Client: My target is a STAS domain-containing protein from an unclassified Streptomyces, possibly just one domain of it: MASPSSSYGDQAPDRHGSGPACDSRLAVTVTTGESGRSRVVVVGEIDLEEAPAFRVALDSALGAATGLDLDLTRVSFCDCSCLRVLMEIHFAALASGRTVAVSAASRCVWRLLDLTGTGEMLTAAGSGPLAGAGEGGL

My starting minibinder is: RRRRRAMSLEEQLRDLYEWAVSREPRIRPAAPTGQPPPEIREILRVLRRIKRVIIRELAAAAAQ

Here is the predicted structure of the unmutated complex.
């Protein structure tokens, strides 16, 4: 166990947390649009602890829709565990003839996508030539 | 505002690289005699790209 939850100094007052409210650091809201695509709004932080819940939420939303448009503008922290979930969801959509696109993203999300070279794939609405909105590339 | 253990960018990239390496063999057909399906080819292409980009970024970070 190498990651104590209160690991650092006492520089700032801790929040007055008395319970395990860790799952409240991530909120995912799914709204199905008239096109059959669902809009997925993600709020909060996604790290190794939150990634499984994020994945479950995205898997569920994808199964209920023809595609997903992910609004990640309110994601305040993400790391590569978040990116891994995004990649897995994209792969699942490809395998099922659906589409997943990141329609908007916060700076921290964009930085990670750009650094890893995954931004073009993840933001190419529909990710394929059959997206109906235009080209699958630039 | 307290965080649980945060991984450095370098640790995160290394973890993603290991994921991509481990993921790639599990999506290949066991004994393909021709081209994989288009969906699989795209997944493999992306995994290889991620690995290449990560190695480049880790090398750049090490040179600093």
């Amino acid at each position: 166990m190498a990651s104590p939850s209160s690991s650092y100094g006492d520089q700032a007052p801790d929040r007055h947390g008395s319970g395990p409210a860790c799952d409240s650091r991530l909120a995912v809201t799914v709204t199905t649009g008239e096109s059959g695509r669902s809009r997925v709004v993600v709020v909060g932080e996604i790290d190794l602890e939150e990634a499984p819940a994020f994945r479950v939420a995205l898997d569920s939303a994808l199964g209920a829709a023809t595609g997903l448009d992910l609004d990640l503008t309110r994601v305040s922290f993400c790391d590569c565990s978040c990116l891994r979930v995004l990649m897995e969801i994209h792969f699942a959509a490809l395998a099922s003839g659906r589409t997943v696109a990141v329609s908007a993203a916060s700076r921290c999300v964009w930085r990670l996508l750009d650094l890893t070279g995954t931004g073009e794939m993840l933001t190419a609405a529909g990710s394929g030539p059959l997206a109906g909105a235009g080209e699958g590339g630039l | 505002r307290r965080r649980r253990r945060a991984m450095s960018l370098e640790e995160q990239l290394r973890d993603l690289y290991e994921w991509a390496v481990s993921r790639e063999p599990r999506i290949r057909p066991a004994a393909p005699t021709g081209q994989p399906p288009p969906e699989i080819r795209e997944i493999l292409r992306v995994l290889r790209r991620i690995k290449r980009v990560i190695i480049r970024e880790l090398a750049a970070a090490a040179a600093q």

How does it sit?

Consultant: The structures and binding outcomes I describe are all computed, not measured. The binder's first helix sets Q12, D15, L16, W19 and R23 against the target's helical stretch from C80 to F91. Its second helix lays I43, V46, L47, I50 and V53 across target M87, F91, L94, T116, T118 and M121. This design is the current lead.

Client: Is binding diminished in the L16Y+L47D mutant?

Consultant: Yes, predicted binding is diminished, and no reliable pose emerges. In the lead, L16 rests against target C80 and L83, and L47 against target F91. Tyrosine may crowd the first site, and aspartate may put a charge on the greasy second, but either edit could be responsible.

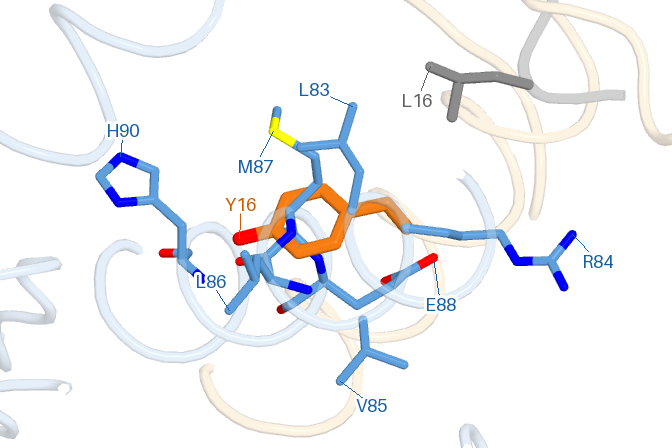
L16Y overlaid on the earlier pose near target L83, R84 and M87, with the old side chain gray, the new orange and target residues blue. Only one of the repeated predictions is pictured each time, with dashes for its possible hydrogen bonds; the description keeps to bonds found in a majority of the models.

Client: Is D15H a gain-of-affinity edit?

Consultant: No, it reduces predicted affinity, leaving the binder without a convincing placement. D15 forms a salt bridge with target R84, and histidine presumably gives that up without supplying enough in return.

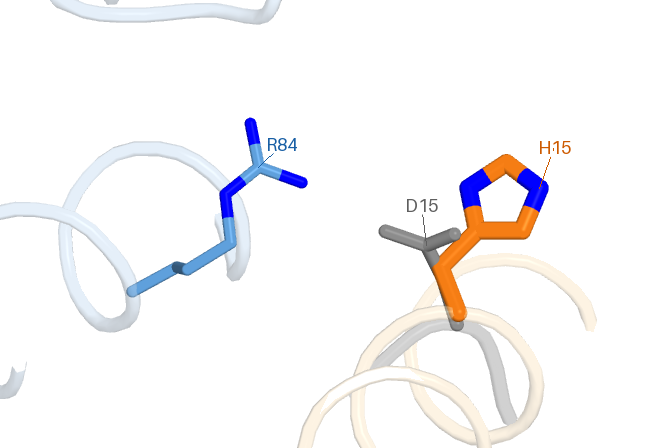
D15H beside target R84.

Client: Would you expect Q12W to loosen the binder's hold?

Consultant: Yes, the modelled hold loosens and the pose becomes uncertain. Q12 touches target C80 and hydrogen-bonds to its backbone. A bulky indole probably cannot reproduce that fit.

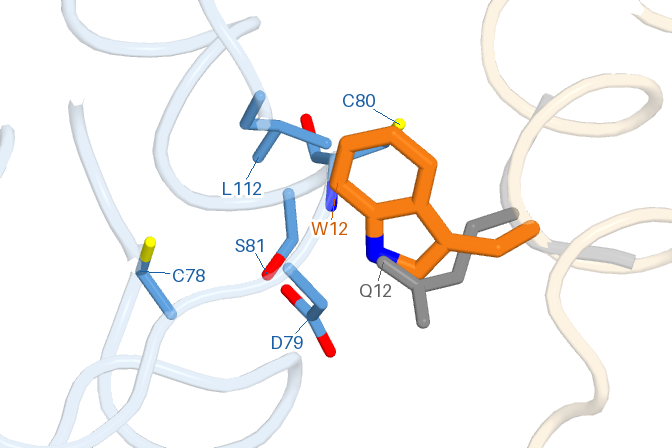
Q12W overlaid on the earlier pose near target D79, C80 and S81.

Client: Is L47M an upgrade?

Consultant: No, more of a predicted sidegrade. Leucine sits against target F91, whereas methionine only grazes it and M87. The binder shifts: I43 picks up target H90 and M121, and V46 reaches target T118, but contacts made by L9, R49 and V53 are lost. These changes seem to cancel.

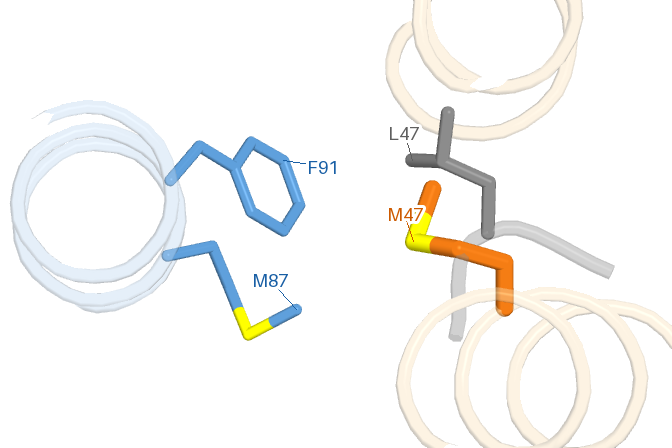
L47M with target M87 and F91.

Client: Does E57S diminish binding?

Consultant: No, predicted binding is about the same. Glutamate leans on target L115, which the shorter serine hardly reaches, so that contact apparently contributes little.

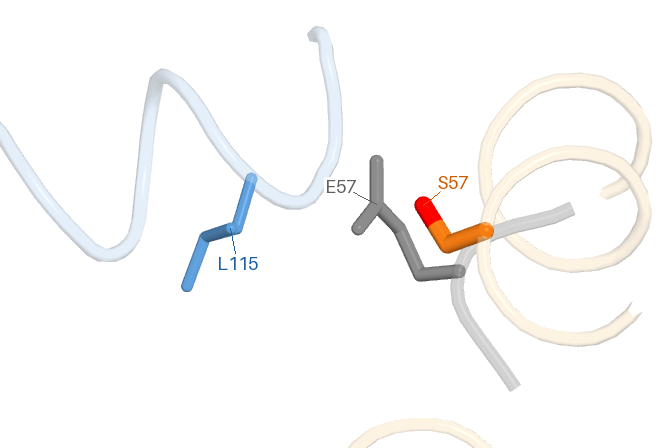
E57S next to target L115.

Client: Does R4L gain affinity?

Consultant: No, computed affinity is essentially unchanged. Neither side chain keeps a lasting contact from this loop position. Elsewhere, binder R1 nears the like-charged target R25, and binder R49 loses its hydrogen bond to the backbone of target G117, at no evident cost.

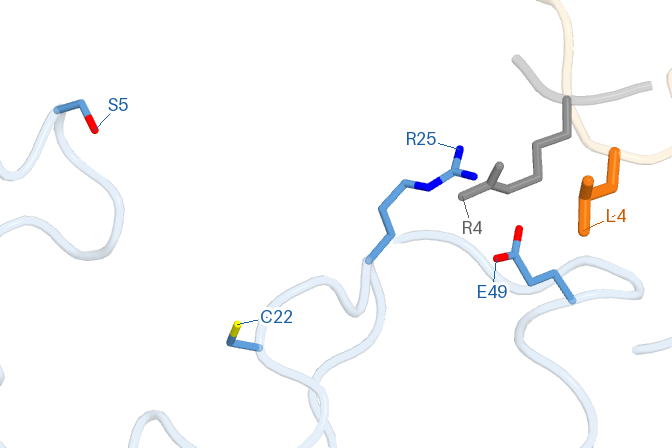
R4L with target C22, R25 and E49.

Client: Would L9I+I43L loosen the hold?

Consultant: Yes, it is expected to loosen, with no dependable pose. L9 meets target L115, and I43 meets target F91 and L94. Both edits preserve hydrophobicity but move a branch point, so shape may matter, though I cannot say at which position.

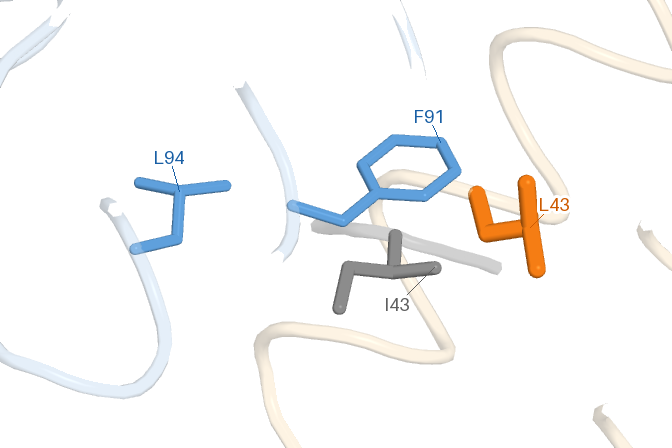
I43L overlaid on the earlier pose beside target F91 and L94.

Client: Is R3E an upgrade?

Consultant: No, the prediction is a sidegrade. Arginine touches target F77, while glutamate finds no steady partner, suggesting that this loop contact is dispensable.

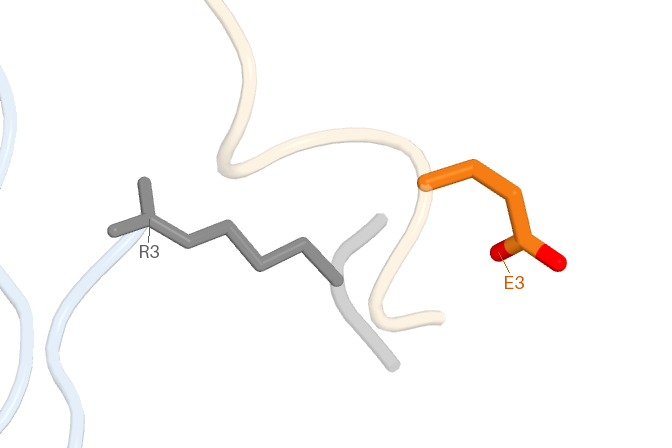
R3E with the old binder laid onto the new pose and no target residue close enough to draw.

Client: Is binding diminished with E57K?

Consultant: No, it is predicted to be undiminished. Lysine lies against target L115 as glutamate does, so the sign of the charge seems unimportant. Q12 loosens its packing with target C80, and the bond from R49 to target G117 drops out. The starting design remains the current lead.

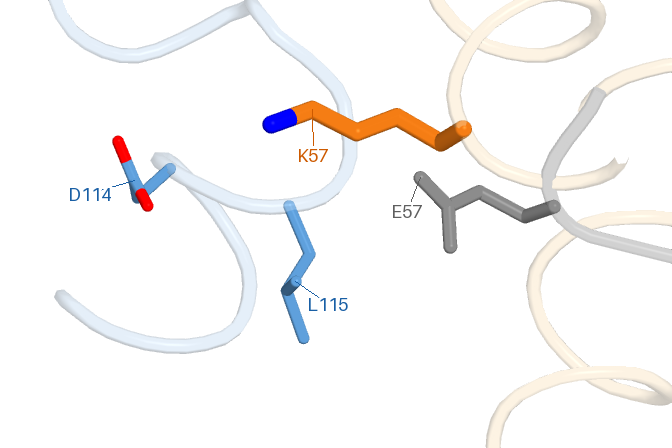
E57K near target D114 and L115.

Client: Is D15Y+V53R a gain-of-affinity pair?

Consultant: Yes, predicted affinity improves greatly, making this the current lead. Y15 trades the salt bridge for a hydrogen bond to target R84, and its ring nestles among target L48, C80, S81 and R84. It may thus repay the lost charge as histidine could not.

Where valine touches only target T116, R53 lies along L115 and T116 and hydrogen-bonds to the backbone of D114 and L115. Arginine is well suited to reaching exposed carbonyls at a helix end. The pose shifts, bringing binder M7 onto target L48, while R49 loses its links to target G117 and E120. Neither edit can take the credit alone.

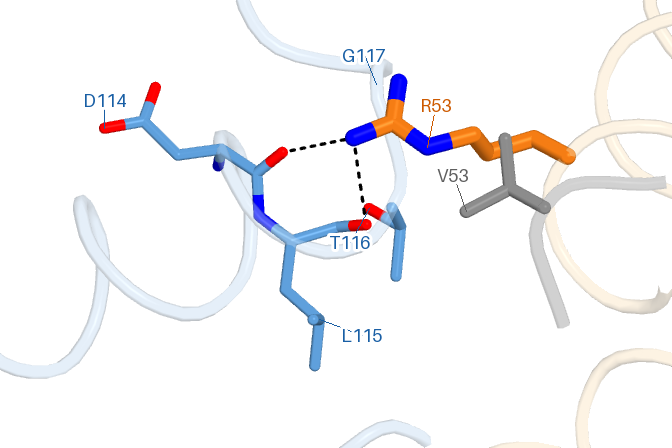
V53R with target D114, L115, T116 and G117.

Client: Would you expect M7I to loosen that new lead's hold?

Consultant: Yes, it loosens sharply in the prediction. Methionine reaches target L48, but the shorter, branched isoleucine makes no lasting contact. Y15 also loses target S81, and L16 loses target R84, so M7 may steady this whole end of the interface.

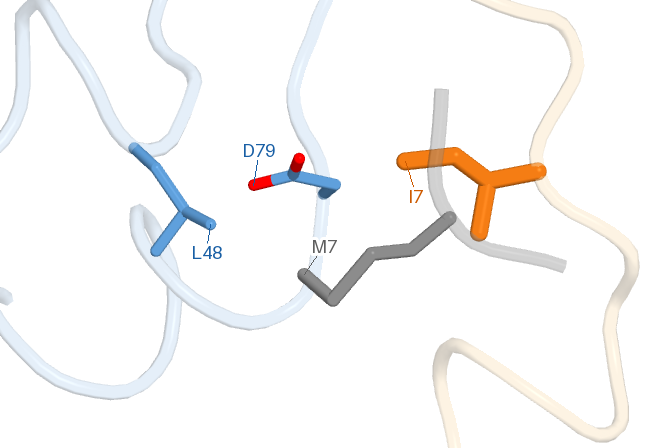
M7I near target L48 and D79.

Client: Is R53P an upgrade?

Consultant: No, a large predicted downgrade, with no trustworthy pose. Proline cannot make arginine's hydrogen bonds to target D114 and L115, and it probably distorts the binder's second helix too.

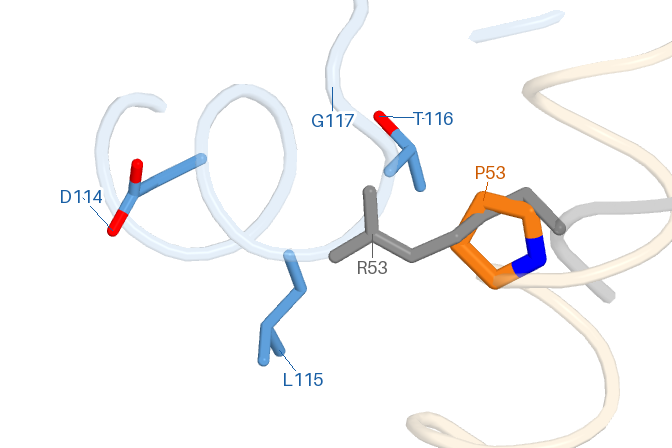
R53P beside the target stretch from D114 to G117.

Client: Is binding diminished in the E57L mutant?

Consultant: No, predicted binding is enhanced, and this becomes the current lead. The partner is still target L115, but a fully nonpolar side chain now meets it. That plausibly buries it better than the polar or charged alternatives, although serine and lysine were compared on the starting design.

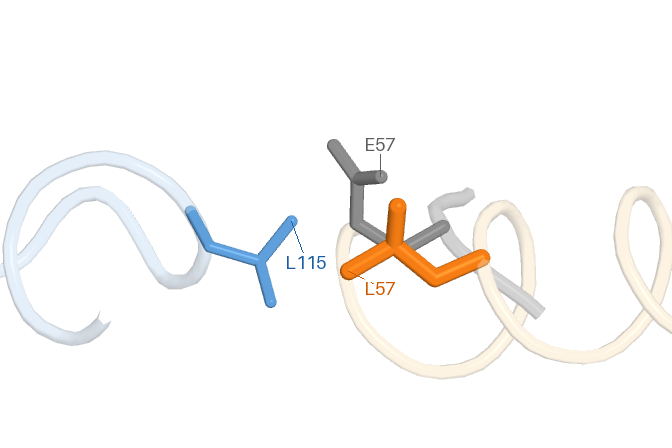
E57L against target L115.

Client: Does L16Q gain affinity?

Consultant: No, computed affinity falls steeply and no clear pose remains. In the current lead, L16 lies against target C80 and R84, where a polar amide is probably costly to bury. The earlier tyrosine mutant also fits a preference for leucine, though it carries a second edit.

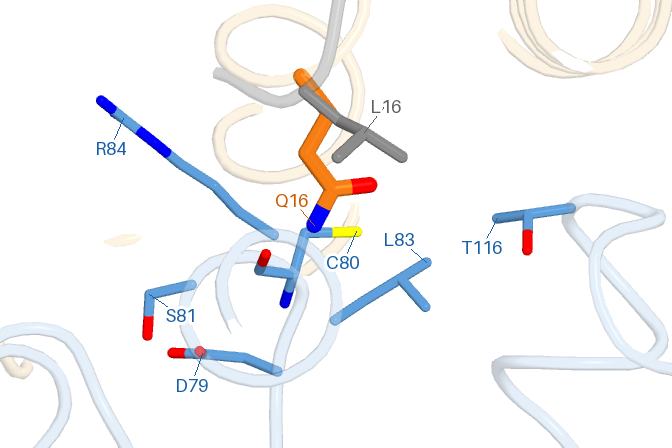
L16Q overlaid on the earlier pose near target C80, L83 and R84.

Client: Would R3Y loosen the hold?

Consultant: No, the modelled hold is about the same. R3 now sits near the like-charged target R25. Tyrosine removes that pairing but finds no stable contact, so this position again looks tolerant.

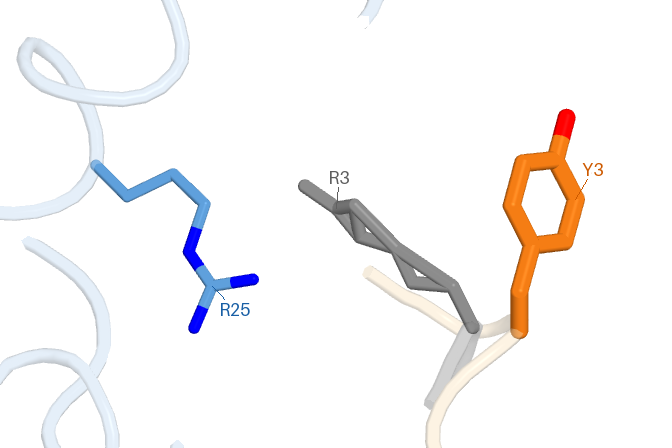
R3Y with target R25.

Client: Is I50M an upgrade?

Consultant: Yes, a predicted upgrade, and it becomes the current lead. Isoleucine touches target M87 and T118, and methionine keeps only T118. However, the binder resettles so that R23 and I27 reach target F91, and V46 reaches target T118. The benefit may come from that adjustment more than from methionine's own contact.

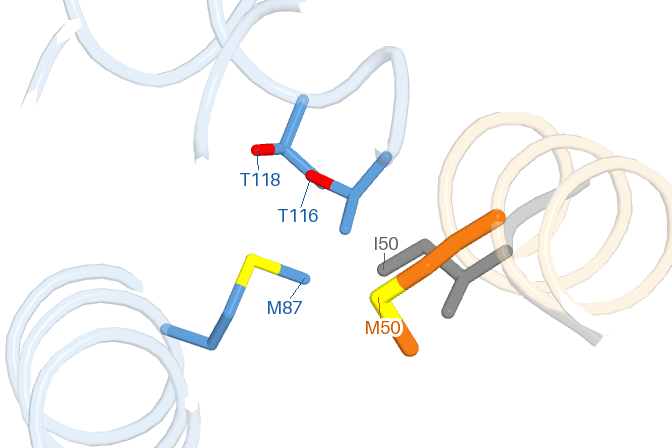
I50M among target M87, T116 and T118.

Client: Which design comes out best overall?

Consultant: That mutant, which carries D15Y+I50M+V53R+E57L. It has a confidently modelled interface and is predicted to bind far better than the start.

Its sequence is: RRRRRAMSLEEQLRYLYEWAVSREPRIRPAAPTGQPPPEIREILRVLRRMKRRIIRLLAAAAAQ

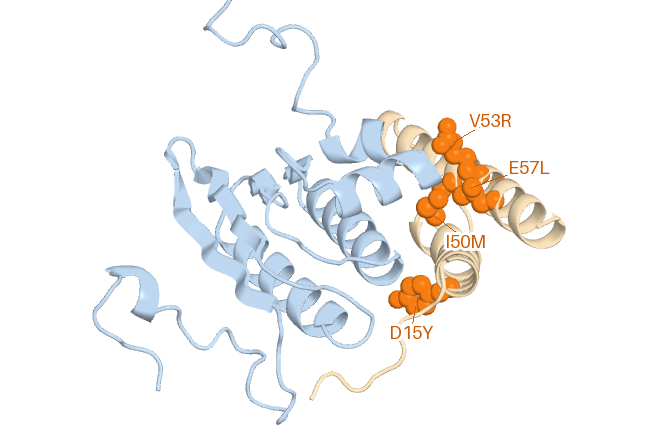
The final complex, with the target pale blue, the binder pale orange and side chains that differ from the start as orange spheres.

Client: So what does this target want from a binder?

Consultant: The predictions favor a nonpolar core with well-placed polar contacts around it. Binder L16, W19, I43 and L47 cover the target surface running from C80 through M87 to F91 and L94. W19 and R23 also bond to target E88, though neither is tested by an edit.

At one end, they favor a long, flexible M7 on target L48, glutamine at 12 for the backbone of target C80, and tyrosine at 15 beside target R84, this last seen only together with R53. Along the second helix, they favor methionine at 50 by target T118, arginine at 53 for the backbone of target D114 and L115, and leucine at 57 against target L115.

Binder positions 3 and 4 appear to matter little. The predictions argue against isoleucine at 7, tryptophan at 12, histidine at 15, glutamine at 16 and proline at 53, and against the pairs L16Y+L47D and L9I+I43L.